The target was an M67 family peptidase from Myxococcia, possibly a single domain of the protein. Its site combined helical surfaces with a short strand and adjoining loop residues.

Target sequence: MSSLRPRQVRPSGHTLVLTAPARDAIEWHARQGYPHEVVGILAGAPGRVEVVQPLDNLDAERPGDRYRVDGLALMRAEQALERQGLAIIGYYHSHPDHPAMYSDTDRDLALPNMAYLITAVAGGQPPTIVGHRCWRLAEDRSEMTEDTLVLPDR

Starting nanobody (VHH): QVQLQESGGGLVQPGGSLRLSCAASGRLSILDDMSWFRQAPGKEREFVAVAIRLSGLTFYADSVQGRFTVSRDDAKNTVYLQMNSLKPEDTAVYYCAIGRFYPGPSDYDYWGQGTQVTVSS

Predicted starting complex, target first:
């Protein structure tokens, strides 16, 4: 008898606080970029996103495979944030018309010890934010585990 | 520390255009983004547009997307707001602000005094 269990999402044991200004910035970016994926940097104190840095997604011709960011621009952005005393917490990207669930591509490209916030955005006028989930690469790299996401009241 | 001076407001007919300017004096951080907000009579101050200093990206409120363009001249520490296809709903005092990307009004450290834009036939 096969067991057709629902896909298990394992907790990471980490908590990520997404401050209201950071959440607002991510949501604006995701809506403006619809129907394309947007991407950016999460920065602040460990476990607390205080600053987001939107990045240009160069992968307009290959949607759904991965996002692509200019490597020099990424390096310069991270260095500037770090020189201001901010830790690089991780990255965000949007899923236009898809759940905030990580894909195999998201897992395969993920760096260890980084938060990956995924924002689901649905079509509409204006596009609608469906939700946010935060992922982290498991130590054995076989899956992504889910952070507890703390969002401010609206 | 940082002083902001807006200019370019005025009275315009519906469908018209205006260009606002905001000049900043003083020292800006590389993380200081330049934003436009507006406040219509009887309403709360709302976000209009931002020019991100580090990445060069721009963002807009839904109500102005496609009609307004924010740009910046870093040599002059000046941000501009080109407003096209103006509607009576755009009537407001427009404020320039310097702060982090997408903070609420309480997160901005520096504000201009505002410039009145009136769209009326």
């Amino acid at each position: 008898m096969s067991s057709l269990r629902p896909r298990q999402v394992r907790p990471s044991g980490h908590t990520l606080v997404l401050t209201a200004p950071a959440r607002d910035a991510i949501e604006w970016h995701a809506r403006q970029g619809y129907p394309h994926e947007v991407v950016g940097i999460l920065a602040g104190a460990p476990g607390r996103v205080e600053v987001v840095q939107p990045l240009d997604n160069l992968d307009a011709e290959r949607p759904g495979d991965r996002y692509r960011v200019d490597g020099l621009a990424l390096m310069r952005a991270e260095q500037a944030l770090e020189r201001q005393g901010l830790a690089i917490i991780g990255y965000y990207h949007s899923h236009p018309d898809h759940p905030a669930m990580y894909s195999d591509t998201d897992r395969d490209l993920a760096l260890p010890n980084m938060a990956y916030l995924i924002t689901a955005v649905a079509g509409g006028q204006p596009p609608t934010i469906v939700g946010h989930r935060c992922w982290r690469l498991a130590e054995d790299r076989s899956e992504m585990t889910e952070d507890t996401l703390v969002l401010p009241d609206r | 520390q940082v002083q902001l001076q807006e200019s370019g407001g005025g009275l315009v007919q519906p469908g018209g255009s205006l260009r606002l300017s905001c000049a900043a004096s003083g020292r800006l951080s590389i993380l200081d983004d330049m934003s436009w907000f507006r406040q219509a009579p009887g309403k709360e101050r709302e976000f209009v547009a931002v020019a991100i200093r580090l990445s060069g990206l721009t963002f807009y409120a839904d109500s102005v997307q496609g009609r307004f363009t924010v740009s910046r001249d870093d040599a002059k520490n000046t941000v501009y707001l080109q407003m096209n296809s103006l509607k009576p709903e755009d009537t407001a005092v427009y404020y320039c602000a310097i702060g982090r990307f997408y903070p609420g009004p309480s997160d901005y450290d520096y504000w201009g005094q505002g410039t009145q834009v009136t769209v009326s036939s």

All structures and binding effects described here were computed rather than measured. Numbering runs sequentially along each chain, without an antibody scheme. Substitutions were made in the nanobody, and each variant was compared with its parent, the best design up to that point.

## Variant 1

In p.Leu57Thr + p.Tyr102Ile, the CDR2 leucine had rested against target Pro54 and Leu55, and the CDR3 tyrosine against target Ala25 and Trp28. Predicted binding was reduced. Thr57 only grazed target Asp56, while Ile102 met target Pro21. A new contact between binder Ser55 and target Leu55 apparently did not repay the lost packing.

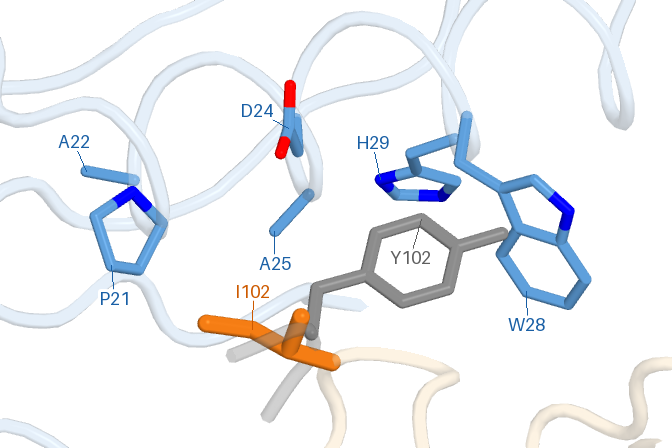
Position 102 in p.Tyr102Ile, with the old side chain gray, the new one orange and target residues, including Pro21, Ala25 and Trp28, blue. The close-ups each come from a single predicted structure, whose polar contacts are dashed; a bond that most other predictions lack is treated as absent in the text.

## Variant 2

The pair p.Ser55Asn + p.Gly104Ser replaced a CDR2 serine hydrogen-bonded to target Gln53 and a CDR3 glycine with no lasting target contact. It was predicted to stabilize the complex greatly, and this variant became the parent.

Asn55 hydrogen-bonded to the backbone of target Pro54, and binder Ile52 gained packing on that proline, although binder Ser29 lost its bond to target Gln84. Ser104 made no steady contact. The longer amide's reach to the backbone plausibly explained the gain, but neither substitution was tested alone.

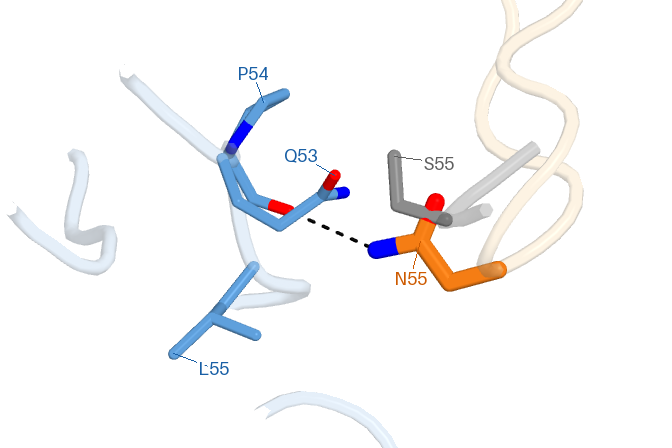
The p.Ser55Asn substitution beside target Gln53, Pro54 and Leu55.

## Variant 3

Before p.Ile30Pro + p.Tyr102Leu, Ile30 in CDR1 touched target Ala80 and Gln84. Tyr102, in this parent, lay against target Asp24 and Ala25 and hydrogen-bonded to the aspartate. The variant was much less likely to bind, by the model, and had no reliable pose. Proline may have distorted CDR1, or leucine may have been a poor replacement for a ring.

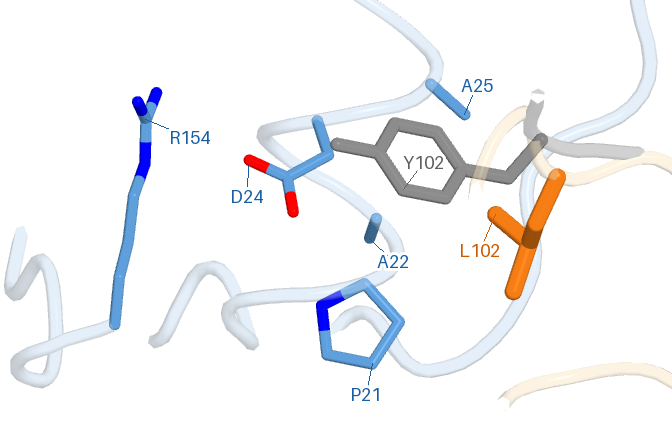
The p.Tyr102Leu substitution near target Pro21, Asp24 and Ala25.

## Variant 4

Both substitutions in p.Phe101Leu + p.Pro103Val fell in CDR3, where Phe101 had contacted target Ala25, Trp28, His29 and Pro54, and Pro103 had leaned on target Trp28. Predicted binding fell sharply. The nanobody could not be placed with confidence, perhaps because the loop needed the broad ring, the rigid proline or both.

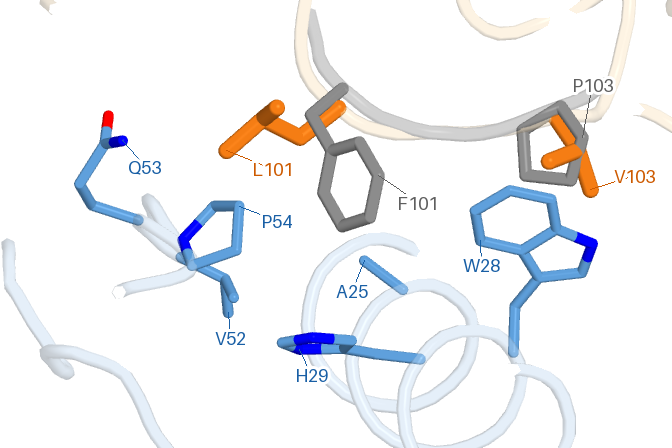
Overlay of p.Phe101Leu + p.Pro103Val on the parent's pose, with target Ala25, Trp28, His29 and Pro54.

## Variant 5

In p.Ser29Glu + p.Phe59Ile, the CDR1 serine had only brushed target Gln84, whereas the CDR2 phenylalanine had packed against target Trp28, His29 and Pro54. The combination was predicted to be highly damaging, and no dependable pose emerged. Isoleucine may have failed to span those target rings, though the added charge could also have contributed.

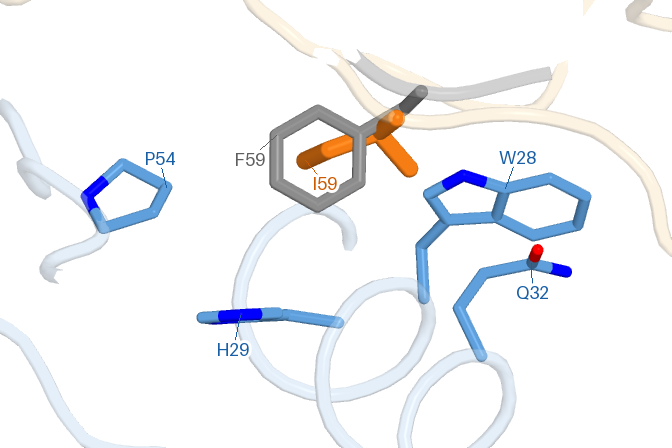
Target Trp28, His29, Gln32 and Pro54 around p.Phe59Ile.

## Variant 6

With p.Ile30Leu + p.Tyr102Lys, the nanobody exchanged the isoleucine on target Ala80 and Gln84 and the tyrosine on target Asp24 and Ala25. Predicted binding was greatly reduced, leaving the pose uncertain. Lysine could in principle pair with the aspartate, but any such attraction seemed too little to offset the lost ring or the reshaped CDR1 side chain.

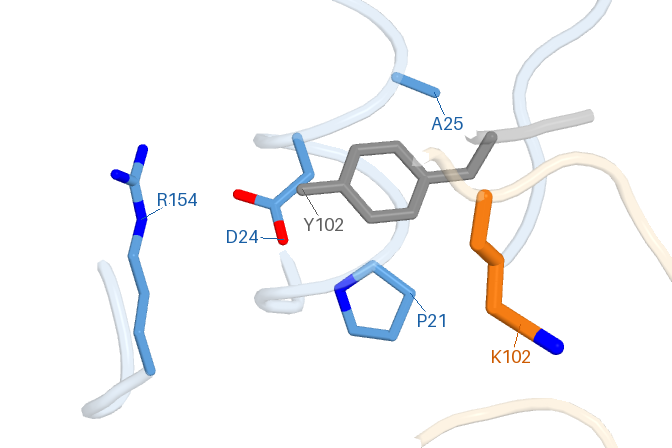
Target Pro21, Asp24 and Ala25 around p.Tyr102Lys.

## Variant 7

The substitutions p.Phe59Val + p.Tyr102Trp shrank the side chain facing target Trp28, His29 and Pro54 and enlarged the one facing target Asp24 and Ala25. They were predicted to destabilize the complex severely. Without a trustworthy pose, lost packing at position 59 could not be distinguished from possible crowding at 102.

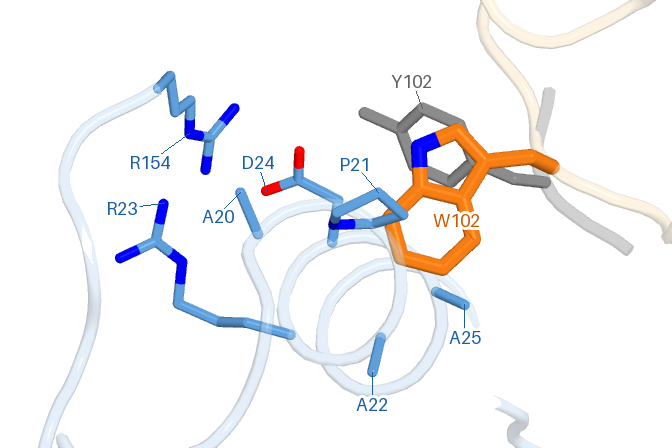
Overlay of p.Tyr102Trp on the parent's pose, near target Pro21, Asp24 and Ala25.

## Variant 8

In p.Asp33Asn + p.Tyr102Phe, a CDR1 aspartate without steady target contact lost its charge, and the tyrosine hydrogen-bonded to target Asp24 lost its hydroxyl. Predicted binding was improved, and both substitutions were carried forward.

Phe102 now packed against target Trp28 and Pro54. Binder Phe101 left those residues and gained target Pro21, Ala22 and Glu50. Removing the hydroxyl may have let both rings settle on more suitable, largely nonpolar surfaces. Asn33 still made no steady contact, but a benefit from neutralizing that position could not be excluded.

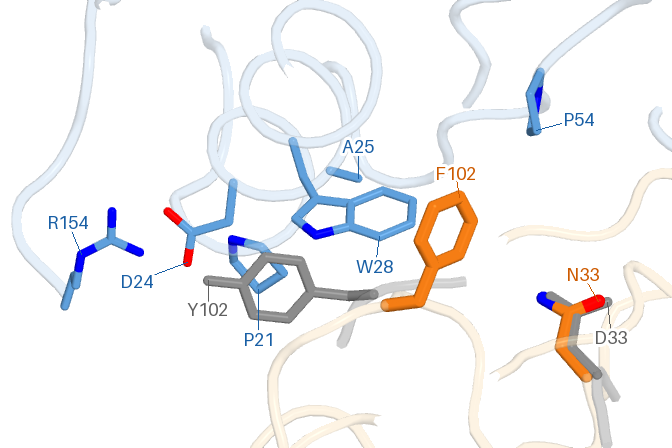
The p.Asp33Asn + p.Tyr102Phe substitutions with target Asp24, Trp28 and Pro54.

## Variant 9

Before p.Leu31Asn + p.Ile52Leu, Leu31 in CDR1 sat against target Val51, Gln84 and Leu86, and Ile52 in CDR2 against target Pro54. By the model, this variant was far less likely to bind. Leu52 kept the proline contact and binder Ile30 gained target Ala80, but Asn31 merely skimmed its neighbors. A polar amide on a mostly hydrophobic patch was the likelier cause.

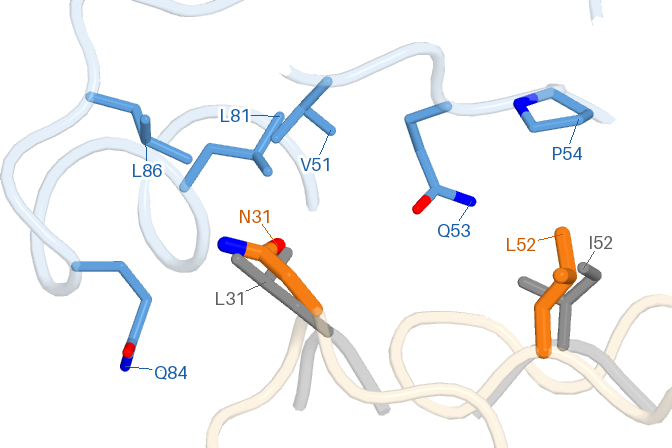
Target Val51, Pro54, Gln84 and Leu86 around p.Leu31Asn + p.Ile52Leu.

## Variant 10

The pair p.Ser29Phe + p.Phe101Gly altered a serine at the fringe of target Gln84 and a ring spanning target Pro21, Ala22, Ala25 and Glu50 to Val52. A large loss of binding was predicted, with no convincing pose. Glycine presumably removed the bridge between helix and strand and loosened CDR3, which a ring added in CDR1 did not remedy.

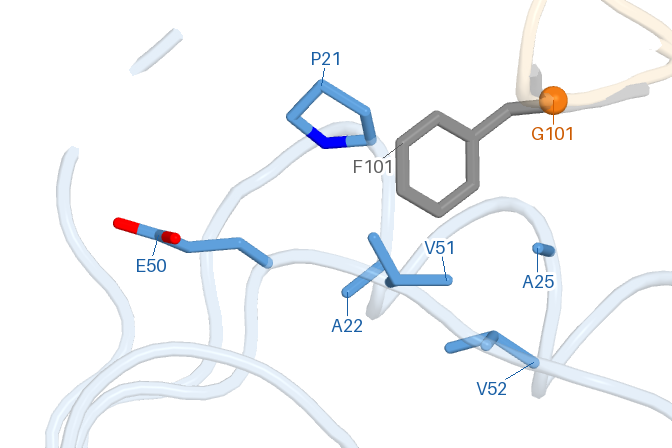
Overlay of p.Phe101Gly on the parent's pose, with target Pro21, Ala25 and Val52.

## Variant 11

In p.Leu54Met + p.Asn55Val, the CDR2 leucine had contacted target Gln53, Ala77, Ala80 and Leu81, and the asparagine had bonded to the backbone of target Pro54. The pair was predicted to be strongly destabilizing. Met54 kept its predecessor's contacts except target Ala80, Val55 made only glancing contacts, and binder Ile30 came away from target Gln84. Valine's side chain cannot hydrogen-bond, which probably contributed to the loss.

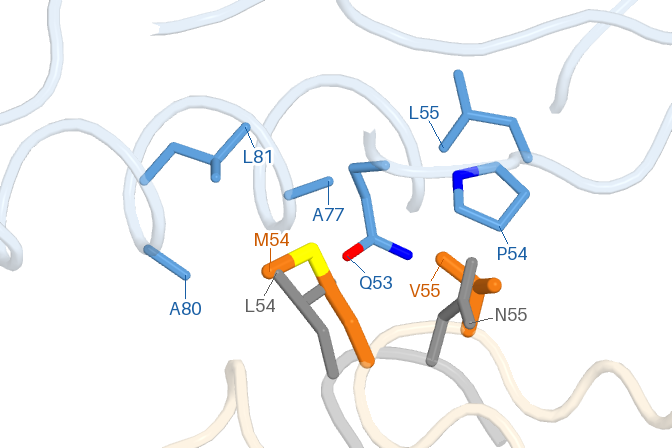
The p.Leu54Met + p.Asn55Val substitutions beside target Gln53, Pro54, Ala80 and Leu81.

## Variant 12

The same helix-facing leucine and backbone-bonded asparagine were replaced in p.Leu54Gln + p.Asn55Ile. Predicted binding dropped steeply, and no pose was credible. The chemistry was plausibly mismatched at both places, with an amide facing nonpolar side chains and a hydrocarbon facing a polar backbone group.

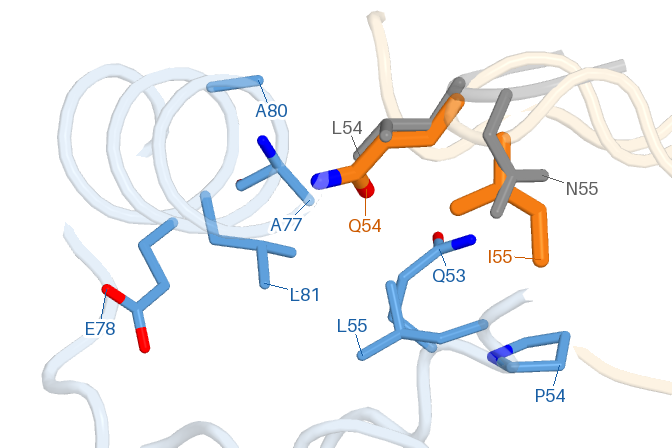
Overlay of p.Leu54Gln + p.Asn55Ile on the parent's pose, with target Pro54, Ala77, Ala80 and Leu81.

## Variant 13

Before p.Ile52Pro + p.Asp107Ser, binder Ile52 touched target Pro54, and Asp107 in CDR3 lay near the like-charged target Asp24. The change was predicted to be very damaging. Neither new residue held a target contact. Any relief of repulsion was apparently outweighed, perhaps by lost packing or by proline straining CDR2.

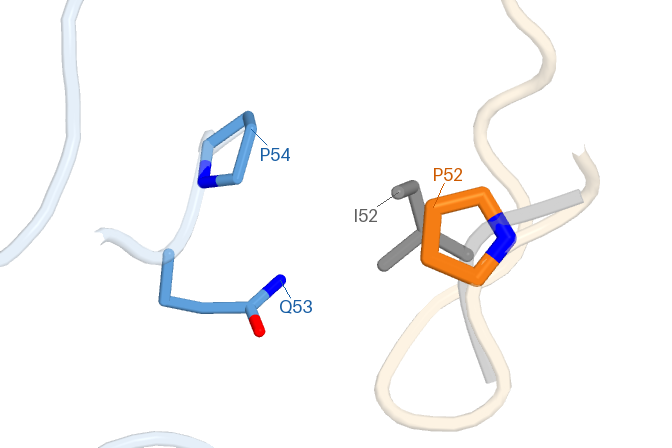
Target Gln53 and Pro54 beside p.Ile52Pro.

## Variant 14

In p.Ile52Tyr + p.Leu57Gly, both original residues had touched target Pro54, with the leucine also covering target Leu55 and Asp56. The model made binding much less likely and gave no firm placement. Tyrosine may have been too bulky, while glycine left no side chain to cover the target loop.

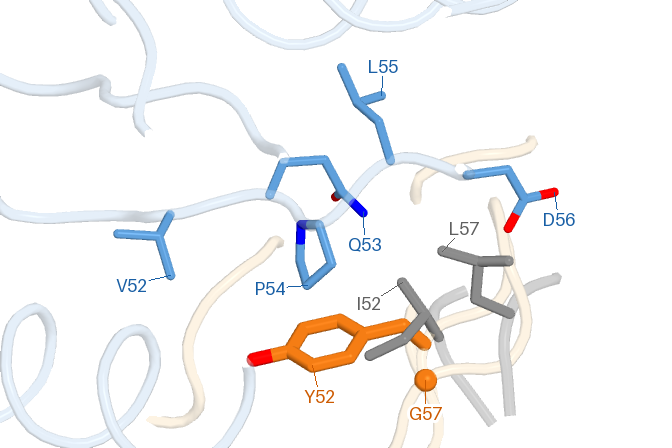
Target Val52 through Asp56 alongside p.Ile52Tyr + p.Leu57Gly.

## Variant 15

The substitutions p.Asn55Tyr + p.Asp107Tyr replaced the amide bonded to target Pro54 and the acid near target Asp24. Predicted binding was much reduced. Tyr55 packed against target Leu55, Asp56 and Ala73, while Tyr107 contacted target Pro21 and hydrogen-bonded to target Asp24. These additions seemingly could not replace the backbone bond and binder Ile52's packing on target Pro54, both of which disappeared.

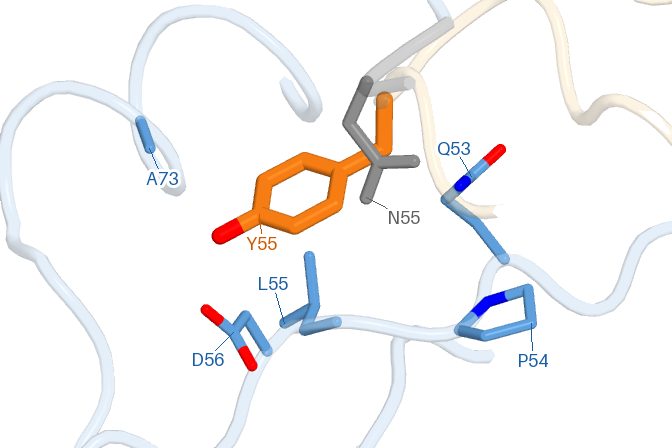
The p.Asn55Tyr substitution among target Pro54, Leu55, Asp56 and Ala73.

## Variant 16

With p.Leu54Met + p.Phe101Val, changes fell on the leucine against target Gln53, Ala77, Ala80 and Leu81 and the ring between the target's Pro21 helix and Val51 strand. They were predicted to destabilize the complex markedly, and the pose was unresolved. Valine was probably too short to bridge that gap, though methionine may have added a cost.

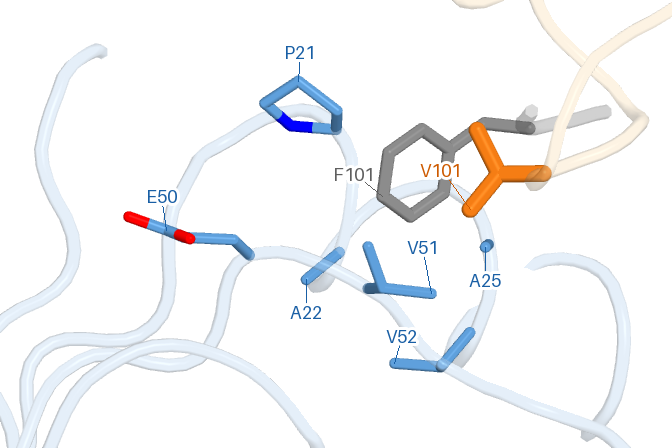
Target Pro21, Ala25, Val51 and Val52 around p.Phe101Val.

## Variant 17

In p.Phe59Pro + p.Pro103Leu, both original residues had rested on target Trp28, and the phenylalanine also on target His29 and Pro54. The pair was predicted to be severely damaging. No reliable pose was available to explain this, but removing one proline and introducing another could have reshaped both loops around the tryptophan.

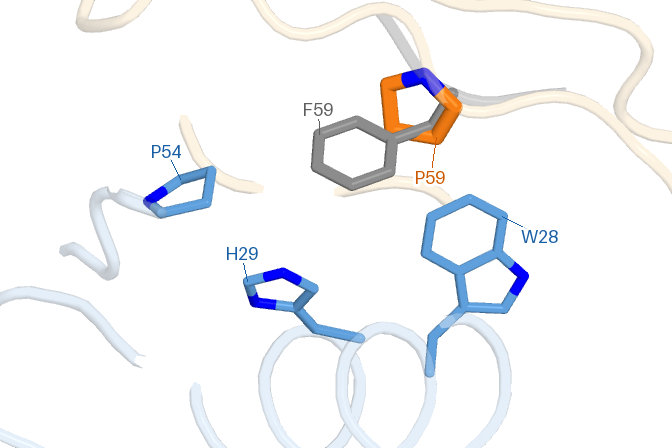
Overlay of p.Phe59Pro on the parent's pose, with target Trp28, His29 and Pro54.

## Resulting design and target preferences

Variant 8 was the best design, carrying p.Asp33Asn + p.Ser55Asn + p.Tyr102Phe + p.Gly104Ser. Its predicted binding was far better than that of the starting nanobody, and its interface was modelled with confidence.

Final sequence: QVQLQESGGGLVQPGGSLRLSCAASGRLSILDNMSWFRQAPGKEREFVAVAIRLNGLTFYADSVQGRFTVSRDDAKNTVYLQMNSLKPEDTAVYYCAIGRFFPSPSDYDYWGQGTQVTVSS

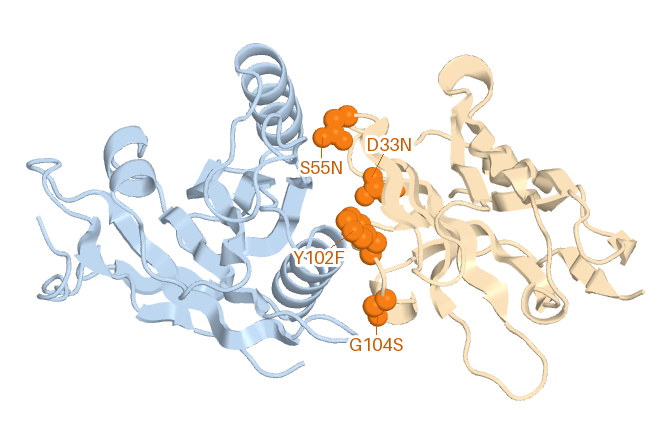
The whole final complex, with the target pale blue, the nanobody pale orange and side chains differing from the start as orange spheres.

The predictions favored a mostly hydrophobic interface around target Trp28 and Pro54. Binder Phe59 and Phe102 touched both, framework Phe47 and CDR3 Pro103 added packing on the tryptophan, and binder Ile52 and Leu57 covered the proline. They also favored asparagine at binder position 55 for its backbone hydrogen bond, phenylalanine at 101 between helix and strand, and leucines at 31 and 54 against nonpolar patches.

Designs fared worse in the predictions when they removed the ring at binder position 59, 101 or 102, made 31 or 54 polar, shortened 57, or put a hydrophobic or aromatic residue at 55. Replacing binder Asp107 near target Asp24 did not rescue either variant that included it. Because substitutions always came in pairs, these preferences for individual positions remained inferences.